# Reading a nanobody interface, one mutant at a time

The target is a nucleotidyltransferase domain-containing protein from Chloroflexota, and the sequence used here may be a single domain of it. The site combines a helical stretch from V80 to A92, a strand from I98 to P102, and a loop that includes K105. The binder is a nanobody.

Every structure and outcome below is computed, so the effects on binding are informed guesses rather than measurements.

Target sequence: MSRTVTMSDASRVAYWQQRQVEVKKRNQGLAKQARQDARQIAAFLAKHYGVQKVVLFGSLATGPFTADSDIDLAVAGLPVADFFQAYGELMALSDFIIDLKPLEKVDPHFYQRVMTQGEVIYEAIHSG

Starting nanobody: EVQLVESGGGLVQAGGSLRLSCVASGITVSDSILAWYRQPPGNERDWVATIWDETVDYADSVKGRFTVSRDNAKNTLYLQMNSLEPEDTATYYCWDFDSNIWGQGTLVTVSS

Predicted starting complex, target first:
């Protein structure tokens, strides 16, 4: 006996599939805005704090990014004395929750995951 | 699961004092890097103070007026606010560095 999908069942499946397309499109728009915000944050940190590197990681880098997702950033060259002030200031640049991690303070396994799976969005020219 | 719950906010006249509390669960206050931030009405969150180990660092605008302490037995972080000014009006939040978890905030209103 072949699988039989009634017209009513087929209509319900088509409806749910269209809902999933709409959700995916909205999440893509959110990811685009979040990436713009992340680049603005990186530029801010570079200009005002002279950071060496900013790396985007987490769901924004590897997907999927949703309305509940954070912008996950790692930063090199932000001194501890400046970190908390800088974090307060950069939150004004986005409506997303920002998770900022200083690369100098993370454990080695986290560091390696960020550097292998992340996307460098800023790096200072004179790193020597 | 990390949770932070602020309390102690209210209406106070300029020159007055308040003590805010942040009760933590899911972390140990004595082992954590914790911070106070505040958000004035219509503005962004500003850093107030951070406690890391036995060291407390303060924003310039609150130095000498605000003091951070903790009670490890109650797993609670405190912000003692003295010589309050109208510019201190804000919702005050505690924040855990490692988890990136915020409390829900407590409103402090300082009237002239």
């Amino acid at each position: 006996m072949s699988r039989t999908v009634t017209m009513s069942d087929a209509s319900r499946v088509a409806y749910w599939q269209q809902r999933q397309v709409e959700v995916k499109k909205r999440n893509q728009g959110l990811a685009k805005q979040a990436r713009q915000d992340a680049r603005q944050i990186a530029a801010f940190l570079a200009k005002h704090y002279g950071v060496q590197k900013v790396v985007l990681f987490g769901s924004l880098a590897t997907g999927p990014f949703t309305a509940d997702s954070d912008i996950d950033l790692a930063v090199a060259g932000l001194p501890v004395a400046d970190f908390f002030q800088a974090y307060g200031e950069l939150m004004a640049l986005s409506d997303f929750i920002i998770d900022l991690k200083p690369l100098e303070k993370v454990d080695p396994h986290f560091y390696q995951r960020v550097m292998t799976q992340g996307e460098v969005i800023y790096e200072a020219i004179h790193s020597g | 699961e990390v949770q932070l719950v602020e309390s102690g906010g209210g209406l106070v006249q300029a020159g007055g004092s308040l003590r805010l509390s942040c009760v933590a669960s899911g972390i140990t206050v004595s082992d954590s890097i914790l911070a106070w931030y505040r958000q004035p009405p219509g503005n962004e969150r500003d850093w107030v103070a951070t406690i890391w180990d036995e060291t407390v660092d303060y924003a310039d605008s609150v130095k000498g007026r605000f003091t951070v302490s903790r009670d490890n037995a109650k797993n609670t972080l405190y912000l003692q606010m003295n010589s309050l000014e109208p510019e201190d009006t804000a919702t005050y939040y505690c924040w855990d560095f490692d988890s990136n978890i915020w409390g829900q905030g407590t409103l402090v209103t300082v009237s002239s």

Residues are numbered sequentially along each chain, without an antibody numbering scheme. At the start, nanobody residues I33, W47, T50, W95 and F97 gather around the target's F84, while Y37 hydrogen-bonds to its backbone. Other framework residues cover the target's G88, M91 and A92, and CDR3 reaches the strand. Each mutant is made from, and compared with, the best design so far, which we call the parent.

## 1. N100F

When it comes to N100F, predicted binding gets much worse. The nanobody's N100, in CDR3, hydrogen-bonds to the target's Y87 and the backbone of I98, and rests against D99. With phenylalanine there, no reliable pose emerges. A phenyl ring is bulkier than an amide and cannot make its hydrogen bonds, and either difference could be responsible.

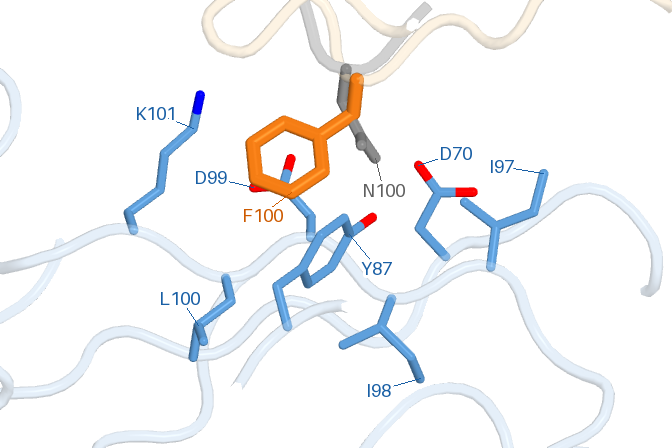
N100F near the target's Y87, I98 and D99, with the old side chain in gray, the new one in orange and target residues in blue. Each close-up shows one of several predicted models, with close polar atoms joined by dashes; the text follows the consensus of the predictions, so the two can differ.

## 2. T50V

Here is the call for T50V: predicted binding is down. This CDR2 position touches the target's F84 as either threonine or valine, and the mutant even adds a backbone hydrogen bond from the nanobody's F97 to the target's K101. The contacts do not explain the loss. Since the two side chains are nearly the same shape, threonine's hydroxyl may matter, perhaps within the nanobody itself.

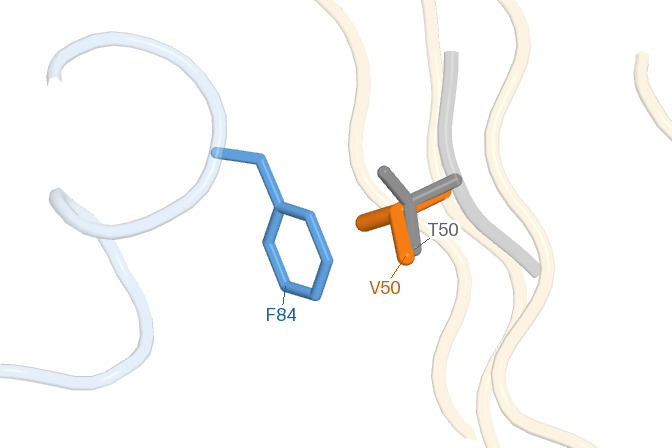
T50V beside the target's F84.

## 3. D57Y

Next we examine D57Y, which is predicted to enhance binding. The aspartate in CDR2 has no lasting contact with the target, whereas tyrosine reaches V80 on the helix. The nanobody's nearby W52 also picks up a contact with the target's F84. A broad ring suits a nonpolar valine, and it plausibly helps settle the tryptophan too. D57Y is carried forward in the new parent.

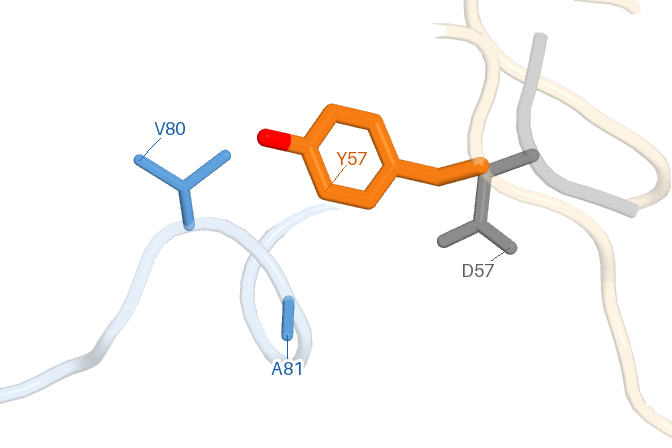
D57Y with the target's V80 and A81.

## 4. F97W

Mutant F97W has diminished binding in the prediction. In CDR3, the phenylalanine lies against the target's F83, F84 and P102. Tryptophan keeps P102, touches K101 and hydrogen-bonds to the L100 backbone, but gives up both aromatic partners. The larger ring seems to sit toward the strand, and its new contacts apparently do not repay what is lost on the helix.

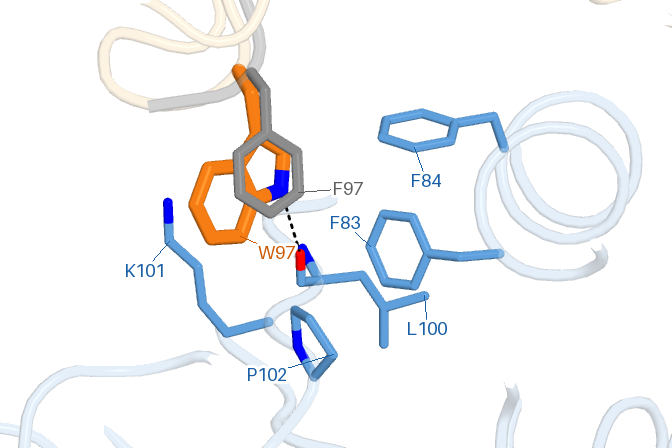
F97W among the target's F83, F84, L100, K101 and P102.

## 5. T50N/F97H

With T50N/F97H, modelled binding gets far worse. The nanobody's N50 still touches the target's F84, and its A35 now does too. H97 keeps the target's F83 and P102 and makes a backbone hydrogen bond to K101, but loses F84. Both substitutions bring more polar groups to a hydrophobic patch, a likely cost, though we cannot divide the blame between them.

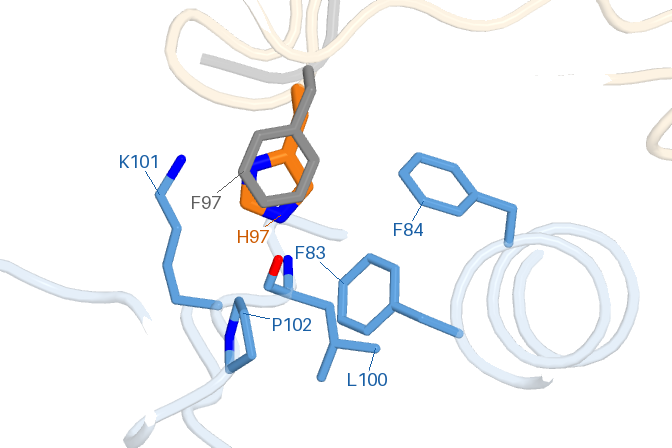
The F97H substitution with the target's F83, F84, L100, K101 and P102.

## 6. I33L/N100A

The call for I33L/N100A is that predicted binding is sharply down. In the parent, CDR1's I33 touches the target's F84, and N100 hydrogen-bonds to the target's Y87 and I98 backbone. The mutant cannot be placed on the target with confidence. Alanine has no way to supply those bonds, which echoes N100F, but leucine's different branching may also contribute.

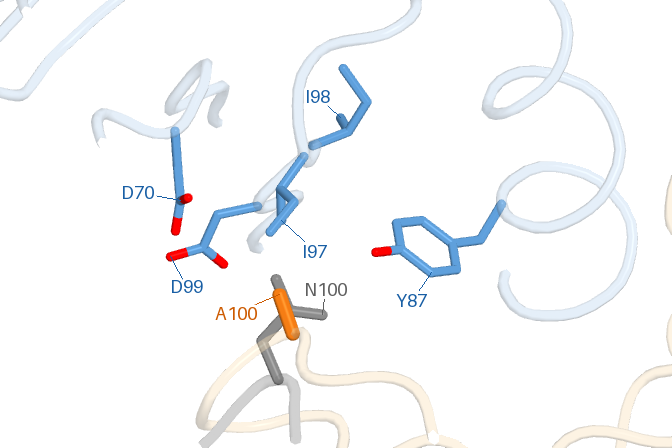
The N100A substitution near the target's Y87, I98 and D99.

## 7. Y57K

Here we examine Y57K, and expected binding is greatly diminished. Lysine loses the tyrosine's contact with the target's V80 and finds no stable replacement. The nanobody's W52 also lets go of the target's F84 and K105. A flexible, charged chain looks like a poor stand-in for the ring, and the effect on W52 supports the idea that these CDR2 residues work together.

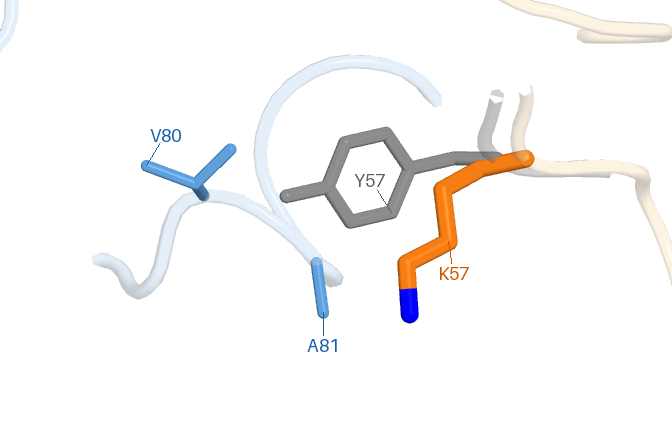
Y57K beside the target's V80 and A81.

## 8. S32A/F97M

Mutant S32A/F97M shows enhanced binding in the model. Position 32, in CDR1, makes no persistent target contact before or after. M97 keeps the phenylalanine's partners on the target, F83, F84 and P102, and adds a backbone hydrogen bond to K101.

Methionine is hydrophobic but flexible, so it may fill this space while letting the backbone approach the strand. The new bond is no guarantee by itself, since T50N/F97H has it too, and an indirect effect of S32A cannot be excluded. Both substitutions join D57Y in the parent.

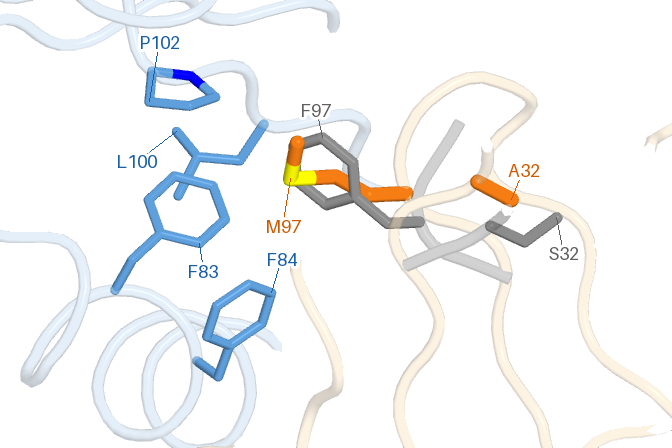
S32A/F97M, shown with the target's F83, F84, L100 and P102.

## 9. Y57Q

As for Y57Q, predicted binding gets much worse. Glutamine gives up the target's V80 and only grazes F84. Unlike lysine it is neutral, so charge alone is unlikely to explain both results. The simpler reading is that this position benefits from a broad surface to lay against the valine.

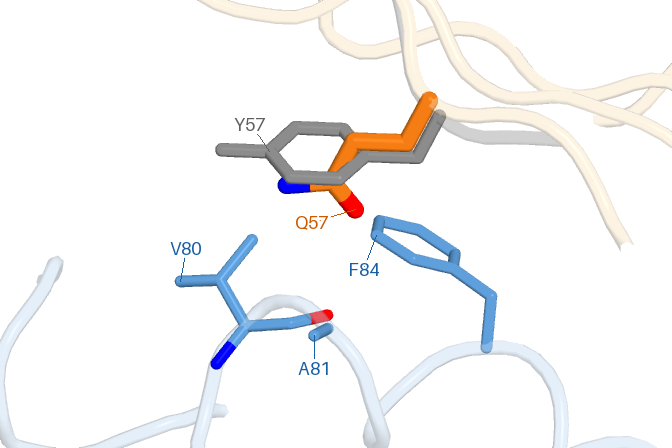
Y57Q with the target's V80, A81 and F84.

## 10. T50I/Y57M

Here is the call for T50I/Y57M: computed binding is down. The nanobody also adopts a different pose. Where T50 and Y57 meet the target's F84 and V80 in the parent, I50 now meets A43 and M57 meets R39. These contacts belong to another arrangement, so they say little about how either side chain would fit the original site. Together, the two hydrophobic replacements do not preserve the parent's pose.

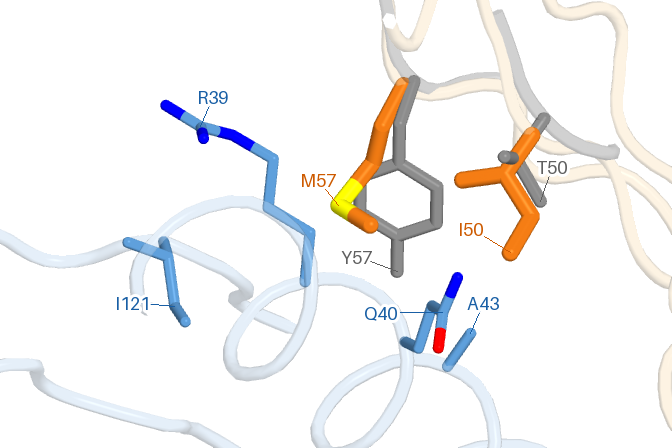
T50I/Y57M near the target's R39, Q40, A43 and I121, with the parent laid onto the new pose.

## 11. D98E

Turning to D98E, we find predicted binding essentially unaffected. This CDR3 residue hydrogen-bonds to the target's K101 through its backbone, and glutamate does the same. A main-chain bond need not care about an extra methylene in the side chain. The parent keeps D98.

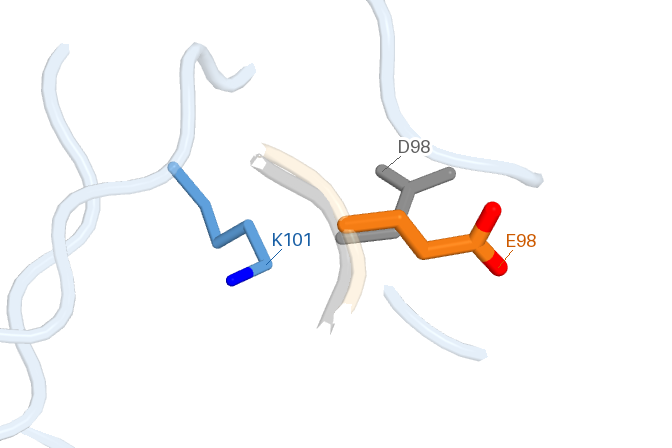
D98E beside the target's K101.

## 12. M97R

Mutant M97R has greatly diminished binding in the prediction. Arginine holds on to the target's F83 but loses F84, P102 and the backbone bond to K101. The disruption spreads along CDR3: D98 loses its own bond to the target's K101, and N100 parts from the target's D99. A charged group probably fits badly in this nonpolar space and pulls the loop off the strand.

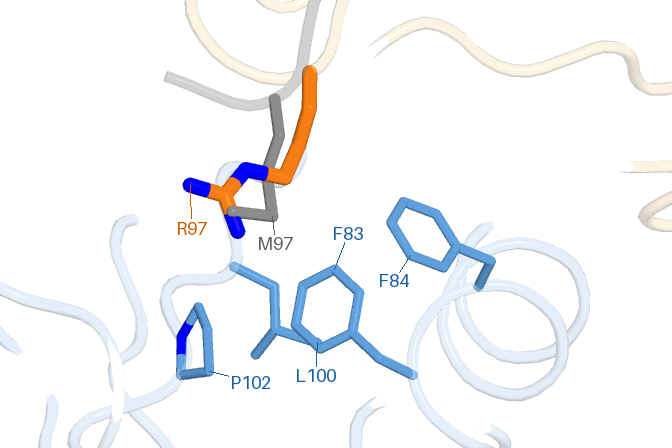
M97R among the target's F83, F84, L100 and P102.

## 13. W95D

When it comes to W95D, modelled binding gets far worse. The tryptophan at the base of CDR3 lies against the target's F84 and Y87, and aspartate leaves no trustworthy pose. The swap removes a large aromatic surface and puts a charge in its place. Both changes would be expected to disturb a contact with aromatic rings.

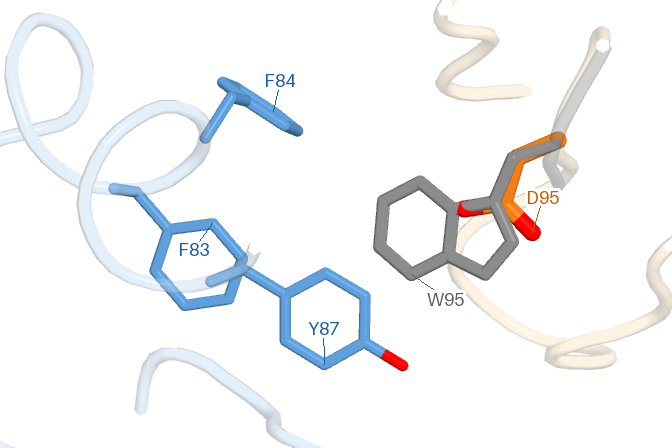
W95D with the target's F83, F84 and Y87, the mutant laid onto the parent's pose.

## 14. N100S

The call for N100S is that predicted binding is down. Serine trades the asparagine's hydrogen bonds to the target's Y87 and I98 backbone for bonds to D99 and K101. Meanwhile the target's K105 gains a contact with the nanobody's I33 and a salt bridge with its D98.

Despite these additions, the trade is unfavorable. Staying polar preserves a pose, unlike in N100F, but asparagine's amide seems particularly well suited to linking helix and strand.

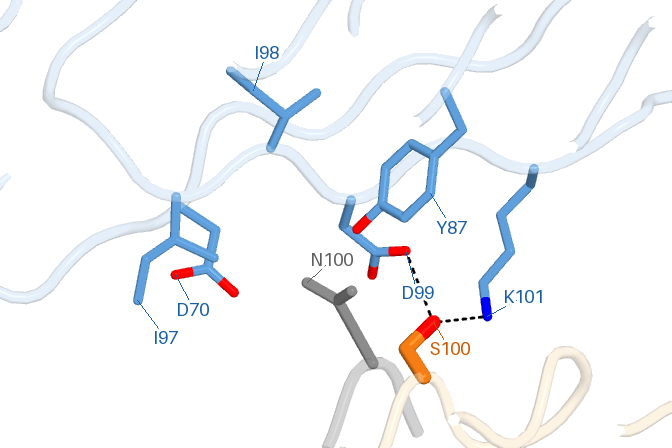
N100S near the target's Y87, I98, D99 and K101.

## 15. T50D

Here we examine T50D, which is predicted to diminish binding severely. Aspartate still touches the target's F84, but its surroundings shift. The nanobody's A35 gains F84, W52 gains the target's F83 and P102, and M97 loses F84. Burying a carboxylate against a phenyl ring is likely costly. Polarity cannot be the whole story at this position, though, because valine also falls short of threonine.

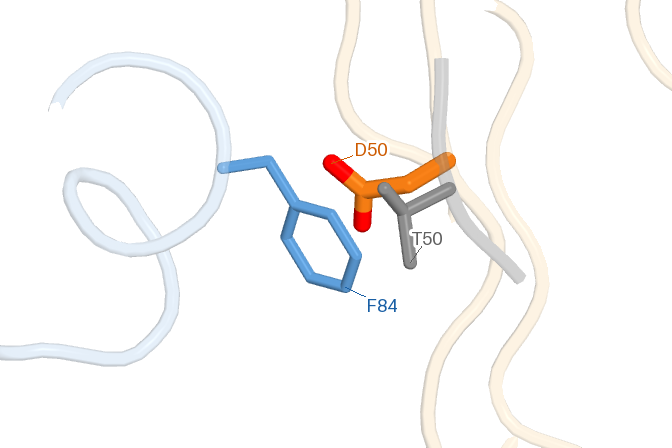
T50D beside the target's F84.

## 16. W52Y/W95I

Mutant W52Y/W95I has much weaker predicted binding. In the parent, W52 in CDR2 spans the target's V80, F84 and K105, while W95 covers F84 and Y87. With both reduced in size, the complex has no dependable pose. Lost coverage of F84 is a plausible cause, but this pair cannot tell us whether either substitution would be tolerated alone.

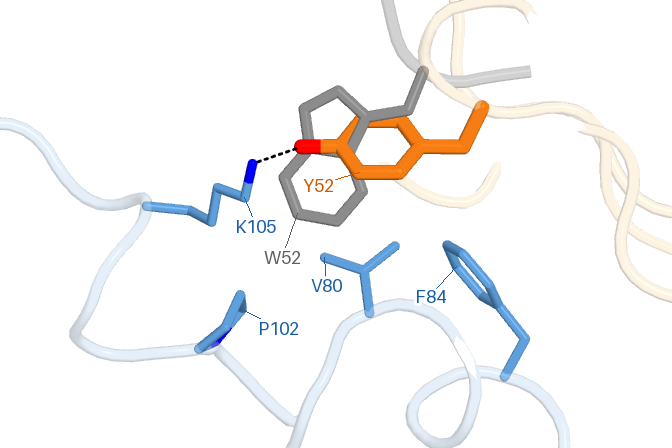
The W52Y substitution with the target's V80, F84, P102 and K105.

## 17. W52N

With W52N, expected binding gets much worse. Asparagine keeps no steady hold on the target's V80, F84 or K105. This time the position is changed alone, so the result points to W52 itself. Its wide indole can reach from the helix to the loop, a distance that a short amide presumably cannot cover.

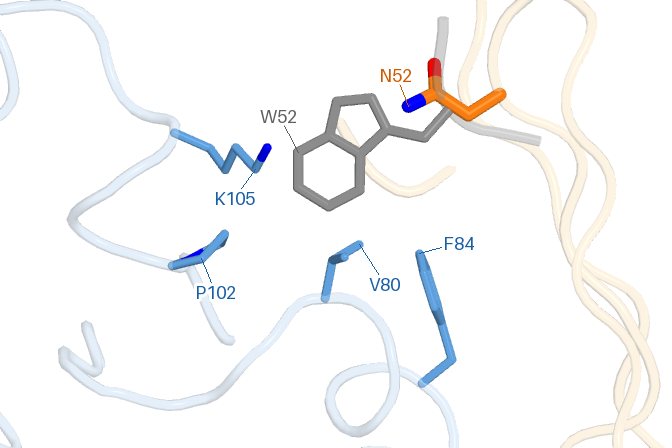
W52N with the target's V80, F84, P102 and K105.

## 18. D98N

Here is the call for D98N: predicted binding is about flat. The backbone hydrogen bond to the target's K101 survives the loss of the negative charge. Although a lysine is close by, the aspartate's charge seems to contribute little. The parent again keeps D98.

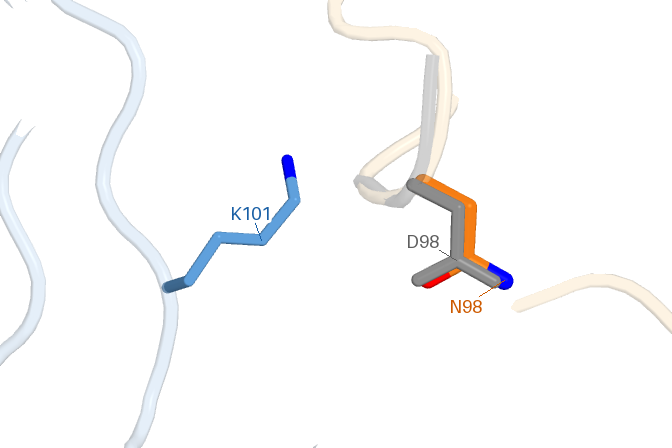
D98N beside the target's K101.

## 19. D98W

Next we examine D98W, and predicted binding is enhanced. Tryptophan retains the backbone bond to the target's K101, and also packs against that lysine and V106. Lysine has a long hydrocarbon stem, which together with valine offers a good surface for an indole. This fits the results with glutamate and asparagine, which keep the bond but add no packing. D98W is carried forward.

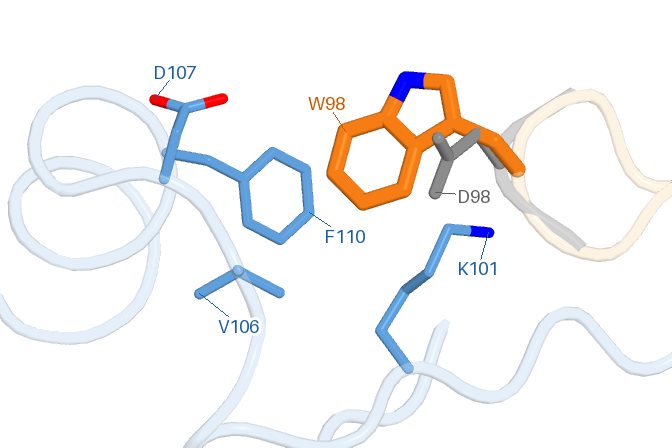
D98W with the target's K101, V106, D107 and F110.

## What this target wants

The best design overall is S32A/D57Y/F97M/D98W. It has a confidently modelled interface and is predicted to bind far better than the starting nanobody.

Final nanobody: EVQLVESGGGLVQAGGSLRLSCVASGITVSDAILAWYRQPPGNERDWVATIWDETVYYADSVKGRFTVSRDNAKNTLYLQMNSLEPEDTATYYCWDMWSNIWGQGTLVTVSS

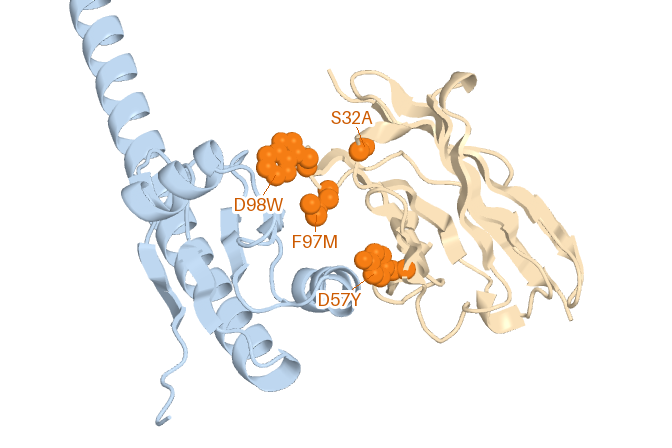
The final complex, with the target in pale blue, the nanobody in pale orange and the side chains that differ from the start as orange spheres.

The predictions favor hydrophobic coverage of the target's F84 and its neighbors. On the nanobody, that means tryptophan at 52 and 95, and tyrosine at 57, which in the final design covers the target's V80 and A81. Position 97 needs a nonpolar side chain that reaches the target's F83, F84 and P102 together, and methionine, tested alongside S32A, is the one in the best design. Threonine remains preferred at 50, for reasons the contacts leave unclear.

Along the target's strand, the predictions favor specific hydrogen bonds. Asparagine at nanobody position 100 links the target's Y87 and I98, while the backbone at 97 and 98 holds K101. The side chain at 98 tolerates every replacement tried, and does best as a tryptophan reaching the target's V106. The framework residues Y37, E44, W47 and W102 complete the interface along the helix, but their preferences are untested.

The changes to avoid, by these predictions, are charges at nanobody positions 50, 95 and 97, flexible polar chains at 57, a small polar residue at 52, and loss of the amide at 100. New contacts deserve caution when they come at the expense of packing on the target's F84 or the hydrogen bonds that link its helix and strand.